# Side-chain replacements in a nanobody against an Mrr-like N-terminal domain

How can a binder cover exposed hydrophobic side chains when charged groups lie right beside them? That was the problem posed by this site on the restriction system protein Mrr-like N-terminal domain-containing protein from Chloroflexota, where helices, strands and a loop mix aromatic and aliphatic residues with acidic and basic ones.

Target sequence: MVSSDFNREDIEIAVLRAVIELGEKADIKEIYQRISSHLPKLSQQEVDKVVRWGKESLVQKDELRFNPLGSYDITDSGKLRVKQSSQT

Starting nanobody (VHH): QVQLQESGGGLVQAGDSLRLSCTTSGSTSGILSVGWFRQAPGEEREFGASIVRNGRIEYADSVKGRFTISRDNAKNTVYLQMNSLKAEDTAVYYCAAHVEDYSGYPYVKRYWGQGTQVTVSS

In silico complex, binder last:
């Protein structure tokens, strides 16, 4: 099962990278489509869980914010986390 | 489904204040934000102010310092206090709510109220 093979940090980083690739601002559908393209073996249900859980976890950590115009913005702390994850 | 009901519009003089209310009902637990957009005659609908579920507030530059958004969760109501009104604030003011929908591909659905007219005469 793909969800049992993914740890929480990998899920969060995947979502943050997707938002960065989309221009640091993305609606939930764009994030879903980008995650789906990066993880093509996941079912629609599995991608949905990754996106929902990851996005909610990142909002709680203030690494993403919901923009009142309908999108998610990556924060400076979210960008820093992605930068740090690629340096080791 | 989310339903939105605006109230508080009217005709006022420049410099006056008005308070708009937006009451939400229906399936409100999924609401990510409630806010106000406005549409002047012949113009596109533009963002005014919004409050996100976690309490974060955003204002358009054109209304900063004059408008204040607030929320009473017990009443499912969001308020827009509009002070120092100008003729250019004349518009239909629409309440909007954003809700994530997970019934298929995830997307953000925006619900609109029917609008309330604000007219500011000079």
């Amino acid at each position: 099962m793909v969800s049992s093979d993914f740890n929480r940090e990998d899920i969060e980083i995947a979502v943050l990278r997707a938002v960065i690739e989309l221009g640091e601002k993305a609606d939930i559908k764009e994030i879903y489509q980008r995650i789906s393209s990066h993880l093509p073996k996941l079912s629609q249900q599995e991608v949905d869980k990754v996106v929902r859980w990851g996005k909610e976890s990142l909002v709680q950590k203030d690494e993403l914010r919901f923009n009142p115009l309908g999108s998610y913005d990556i924060t400076d702390s979210g960008k820093l986390r992605v930068k740090q994850s690629s340096q080791t | 489904q989310v339903q939105l009901q605006e109230s508080g519009g009217g005709l006022v003089q420049a410099g006056d204040s008005l308070r708009l209310s937006c009451t939400t009902s229906g399936s409100t637990s999924g609401i990510l934000s409630v806010g106000w957009f406005r549409q002047a005659p012949g113009e596109e609908r533009e963002f005014g102010a919004s409050i996100v579920r976690n309490g974060r507030i955003e204002y358009a530059d054109s209304v900063k310092g004059r408008f204040t958004i607030s929320r009473d969760n017990a009443k499912n109501t969001v308020y827009l206090q509009m002070n120092s009104l100008k003729a250019e604030d004349t518009a239909v003011y629409y309440c909007a709510a954003h809700v994530e929908d997970y019934s298929g591909y995830p997307y953000v659905k925006r619900y609109w109220g029917q609008g309330t007219q604000v007219t500011v005469s000079s």

Numbering runs sequentially along each chain and follows no antibody scheme. All structures were predicted, and each replacement's effect was inferred from computation rather than measured.

## Step 1: S33A

Alanine replaced the binder's S33, a CDR1 residue resting against target F66. Predicted binding was about the same, and the starting design remained the running best. Alanine still met F66, suggesting that the hydroxyl contributed little.

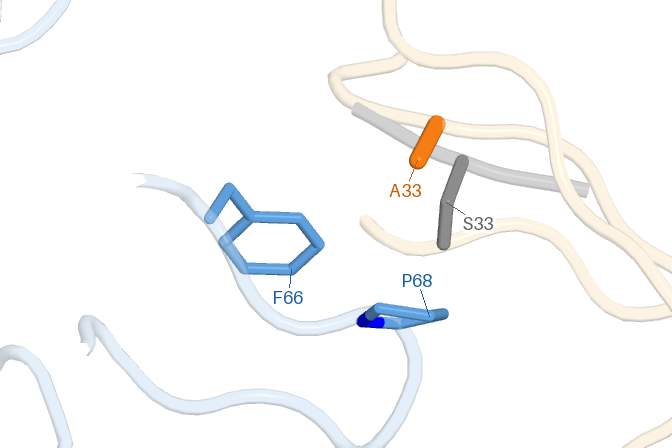
S33A beside target F66 and P68, with the old side chain gray, the new one orange and target residues blue. These views use one predicted model apiece and draw its polar contacts as dashes; only those that persist from model to model count as bonds in the text.

## Step 2: V108I

In CDR3, V108 also lay against target F66 and was lengthened to isoleucine. The variant was expected to bind about as well, so valine stayed. Isoleucine kept F66 and reached target G70, apparently adding too little to matter.

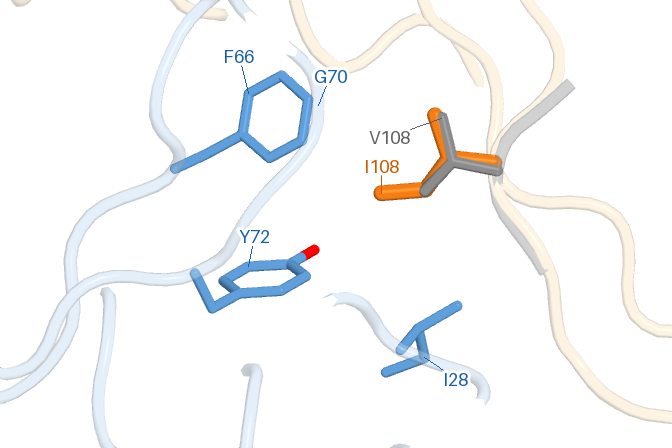
V108I with target I28, F66, G70 and Y72.

## Step 3: Y107E

Glutamate replaced CDR3 Y107, which only grazed target I28. This design was predicted to bind more tightly and became the running best. E107 grazed I28 just as lightly, so the contacts did not explain the gain.

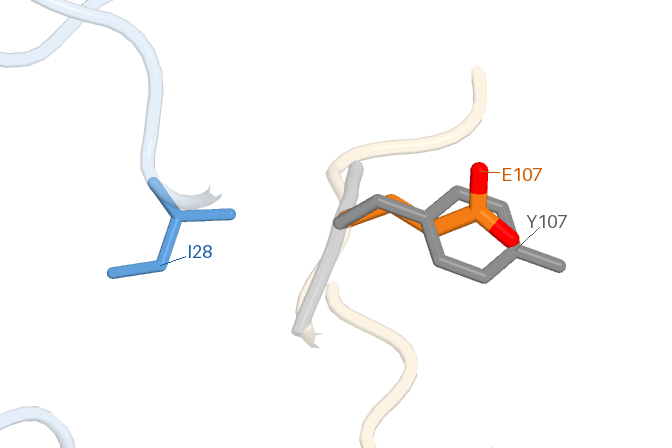
Y107E beside target I28.

## Step 4: V108I

With E107 in place, V108 touched target I28 and F66, and was again changed to isoleucine. Expected binding held level, and the replacement was dropped. Isoleucine met the same residues, suggesting that valine already covered them adequately.

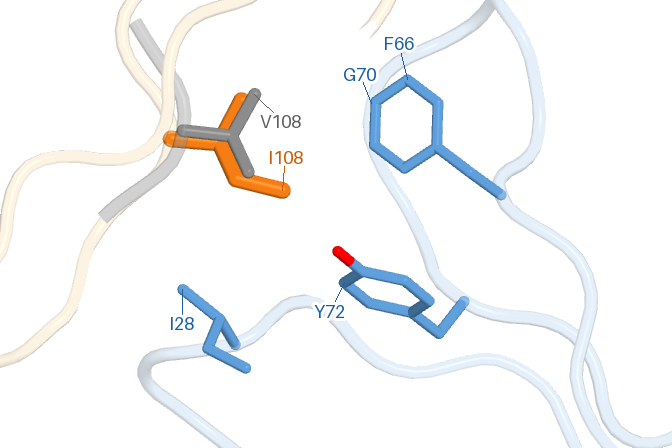
V108I among target I28, F66, G70 and Y72.

## Step 5: P106I

CDR3 P106, seated against the target's helical residues I28 and Y32, became isoleucine. Predicted affinity hardly moved, and proline stayed. Isoleucine retained both contacts and added target R52, so a modest aliphatic side chain seemed able to substitute for the ring.

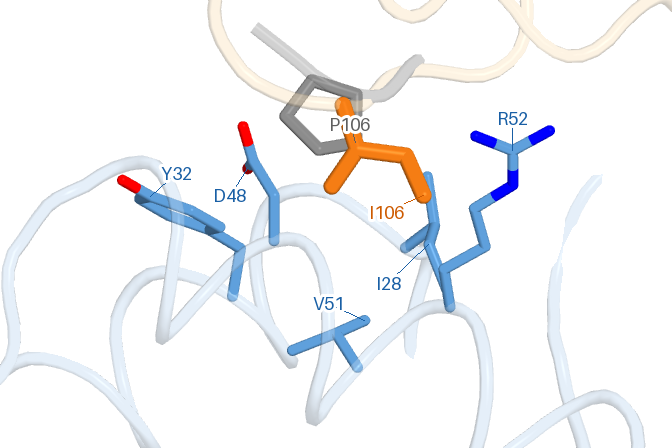
P106I with target I28, Y32 and R52.

## Step 6: R56E

R56 in CDR2 lay along target R65, placing two positive charges close together, and was replaced by glutamate. The result was expected to be a weaker binder and was set aside. E56 formed a salt bridge with R65 but lost the packing and approached the target's acidic D62. The reversal may have traded one repulsion for another while giving up useful surface.

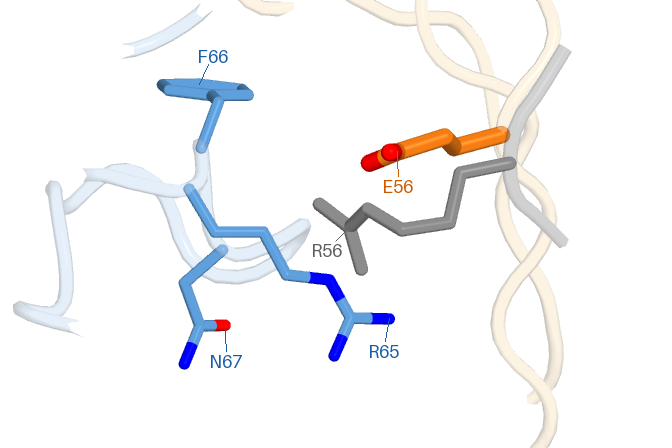
R56E with target R65, F66 and N67.

## Step 7: S33A

S33, still against target F66, was changed to alanine in the design carrying E107. No clear change in binding was predicted, and serine was retained. Alanine kept the F66 contact. Elsewhere, binder H98 gained a hydrogen bond to the target's P68 backbone, while binder S50 left P68 and binder R110 lost its bond to the target's L69 backbone. These shifts may have offset each other.

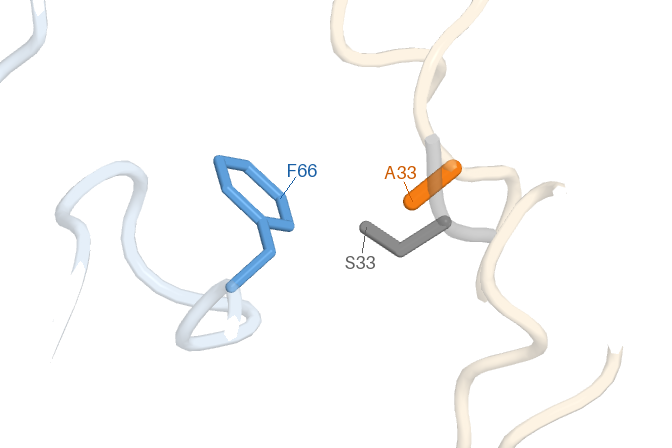
S33A beside target F66.

## Step 8: R110V

Valine replaced CDR3 R110, which donated a hydrogen bond to the backbone of target L69. The variant was expected to be an equally good binder, near enough, and was not adopted. V110 made no consistent contact, while binder H98 gained a hydrogen bond to the target's P68 backbone. The arginine's bond therefore seemed dispensable or replaceable.

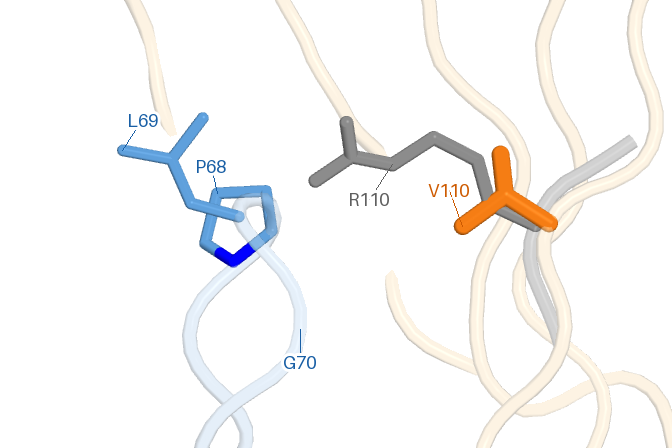
R110V with target P68, L69 and G70.

## Step 9: Y102V

CDR3 Y102, whose ring lay against target R52, was shortened to valine. Modelled binding stayed similar, leaving the running best unchanged. Valine only brushed R52, but that arginine gained a salt bridge with binder E100 and hydrogen bonds to the backbones of binder D101 and G104. These perhaps compensated for the missing ring and for a lost hydrogen bond between E100 and target Y72.

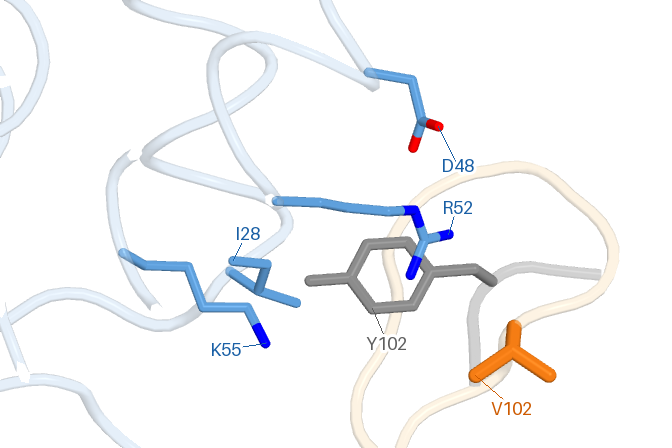
Y102V with target I28, D48, R52 and K55.

## Step 10: Y102W

The same tyrosine, resting on target R52, was enlarged to tryptophan. This design was predicted to bind far more tightly and took over as the running best. W102 kept R52 and spread onto target I28, D48 and V51, although binder S50 lost contact with target P68. The broad indole probably covered a helical surface that neither tyrosine nor valine could span.

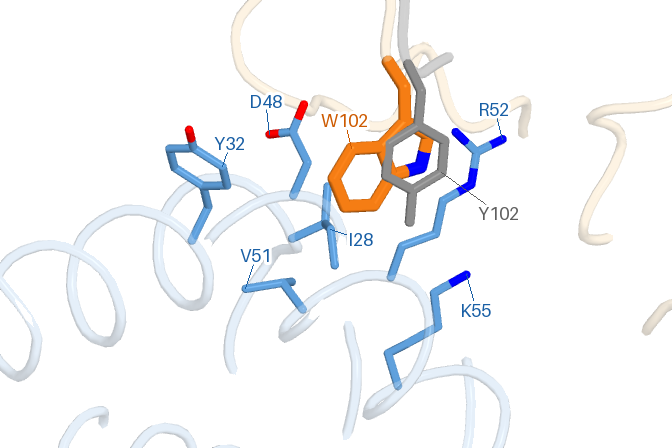
Y102W with target I28, D48, V51 and R52.

## Step 11: S33I

Isoleucine replaced S33 at its contact with target F66. The variant was predicted to bind more weakly and was discarded. I33 touched target P68 as well as F66, and binder E100 gained packing against target I28 and Y72. However, framework F37 lost target L69, and binder R56 lost its hydrogen bond to the F66 backbone. Since alanine had been tolerated, the branched bulk probably disturbed the neighbouring fit.

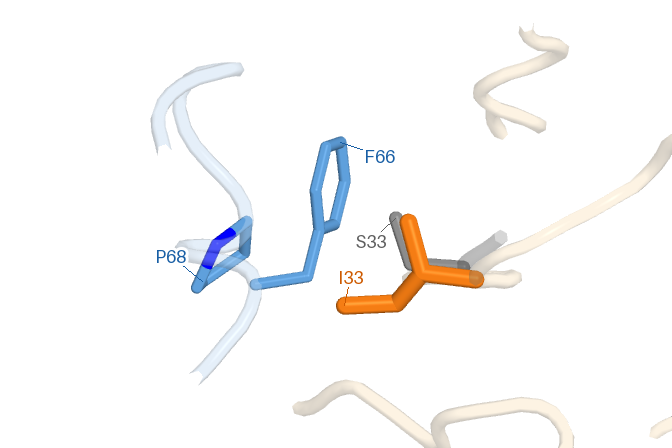
S33I beside target F66 and P68.

## Step 12: Y105P

CDR3 Y105, which leaned on target Y32, became proline. The design was expected to be a stronger binder and was carried forward as the running best. P105 merely skimmed target Q44, and hydrogen bonds from binder R56 to target F66 and from binder E100 to target Y72 disappeared. Contacts did not explain the improvement, though proline may have restrained the loop in a useful shape.

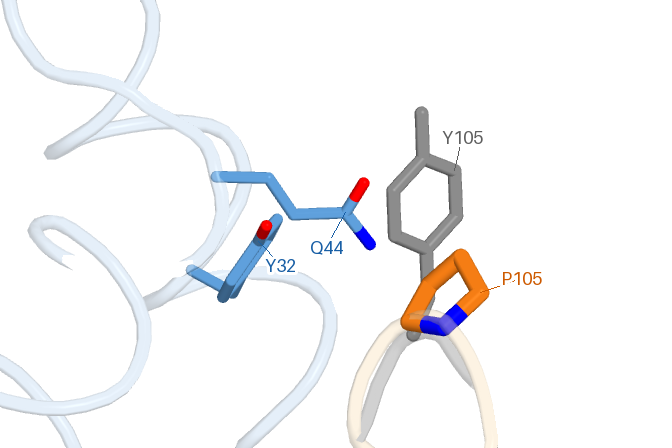
Y105P with target Y32 and Q44.

## Step 13: G104A

The neighbouring G104, in faint contact with target Q44, was changed to alanine. Weaker binding was predicted, so glycine stayed. Alanine settled against Q44, and binder P105 gained contacts with target K29 and Y32. The added packing did not account for the loss; the loop may have needed glycine's backbone freedom.

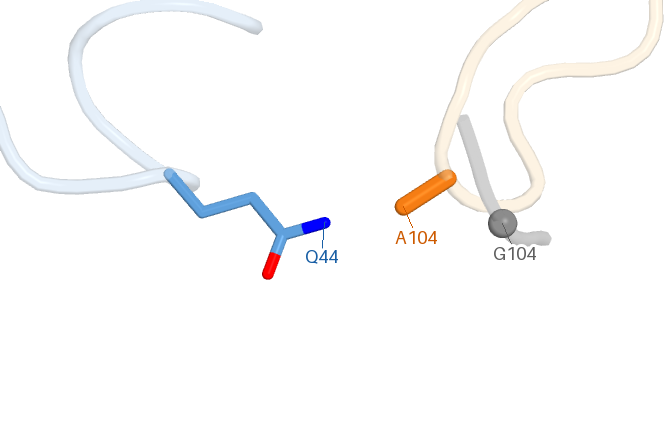
G104A beside target Q44.

## Step 14: N54L

Leucine replaced CDR2 N54, which scarcely reached target V59. This variant was expected to be a weaker binder and was not kept. Leucine sat against V59, binder E100 regained its hydrogen bond to target Y72, and binder R53 no longer crowded the like charge of target K55. Binder H98, however, lost contact with target L69, which may have outweighed those changes.

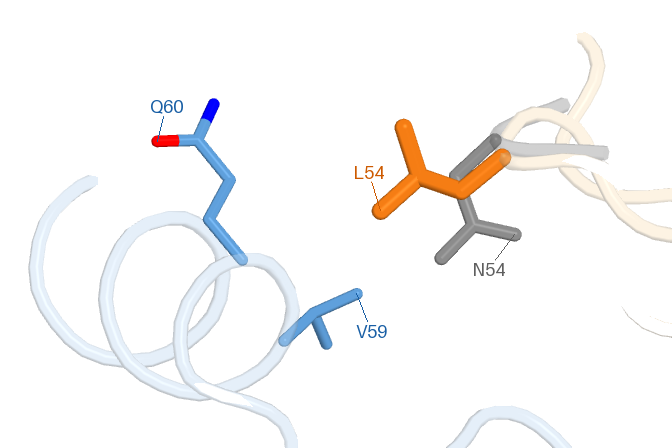
N54L with target V59 and Q60.

## Step 15: P106W

P106, still against target I28 and Y32, became tryptophan. The design was predicted to bind far more weakly, and proline remained. The complex could not be modelled with confidence, leaving no new contacts to interpret. Given that isoleucine had been tolerated earlier, the indole was probably too large, particularly with W102 now also occupying target I28.

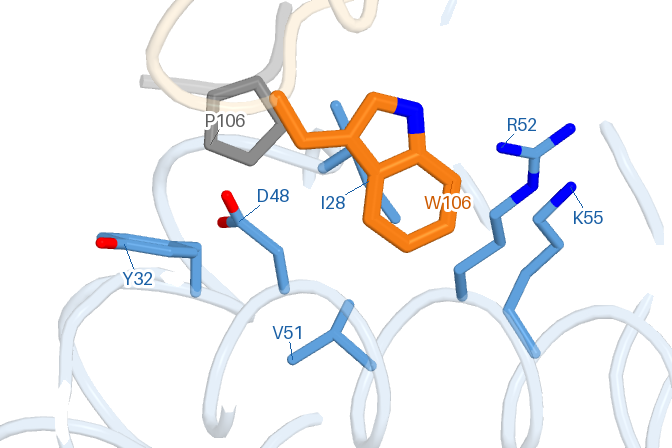
P106W with target I28, Y32, V51 and R52.

## Step 16: H98I

H98 in CDR3 touched target F66, L69 and G70, and was replaced by isoleucine. A much weaker binder was expected, and the running best stood. I98 retained only F66, and binder V108 lost target I28. Binder R56 and E100 regained hydrogen bonds, E100 reached I28, and like-charge contacts eased, evidently without making up the difference. Histidine's flat ring probably suited this target loop better than a branched side chain.

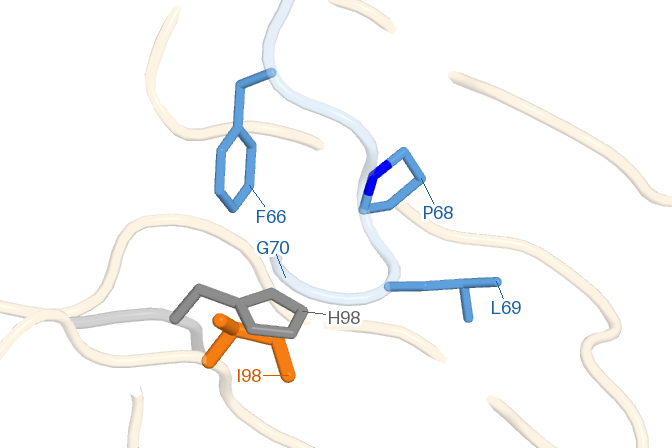
H98I with target F66, P68, L69 and G70.

## The design with Y102W, Y105P and Y107E

The overall best design carried these three CDR3 replacements. It was predicted to bind far more tightly than the starting nanobody, with a confidently modelled interface.

Final sequence: QVQLQESGGGLVQAGDSLRLSCTTSGSTSGILSVGWFRQAPGEEREFGASIVRNGRIEYADSVKGRFTISRDNAKNTVYLQMNSLKAEDTAVYYCAAHVEDWSGPPEVKRYWGQGTQVTVSS

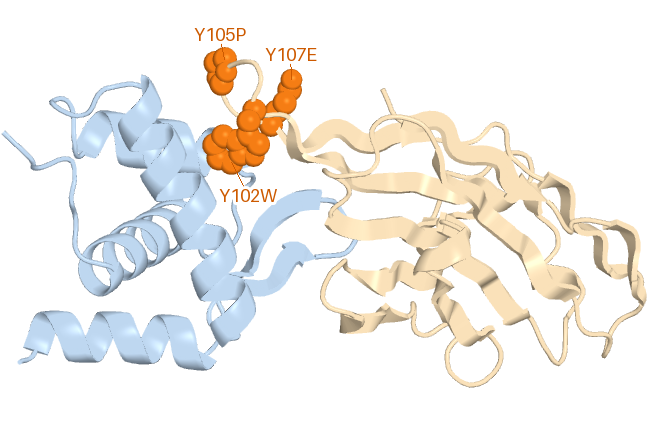
The final complex, with the target pale blue, the binder pale orange and the side chains changed by Y102W, Y105P and Y107E as orange spheres.

## What the predictions favored

Two target patches carried the modelled interface. On the helical patch, the predictions favored a broad aromatic at binder position 102, spanning target I28, D48, V51 and R52, and a compact nonpolar residue at 106 against target I28 and Y32. Nearby, they preferred binder G104, P105 and E107, for reasons that direct contacts did not reveal. Binder E100 and R53 formed salt bridges with target K55 and E56, respectively, but were never varied.

On the patch from target F66 to G70, they favored histidine at binder position 98, a small residue at 33, and valine or isoleucine at 108. Binder L32, F37, F47 and E58 completed that surface, also untested. Beside target R65, arginine at binder position 56 fared better than glutamate.

The predictions argued against that charge reversal, against bulk at 33, leucine at 54 and alanine at 104, and most strongly against tryptophan at 106 or isoleucine at 98. An added hydrophobic contact was not enough in itself: the one that was predicted to help spanned several target residues while leaving most of the surrounding fit intact.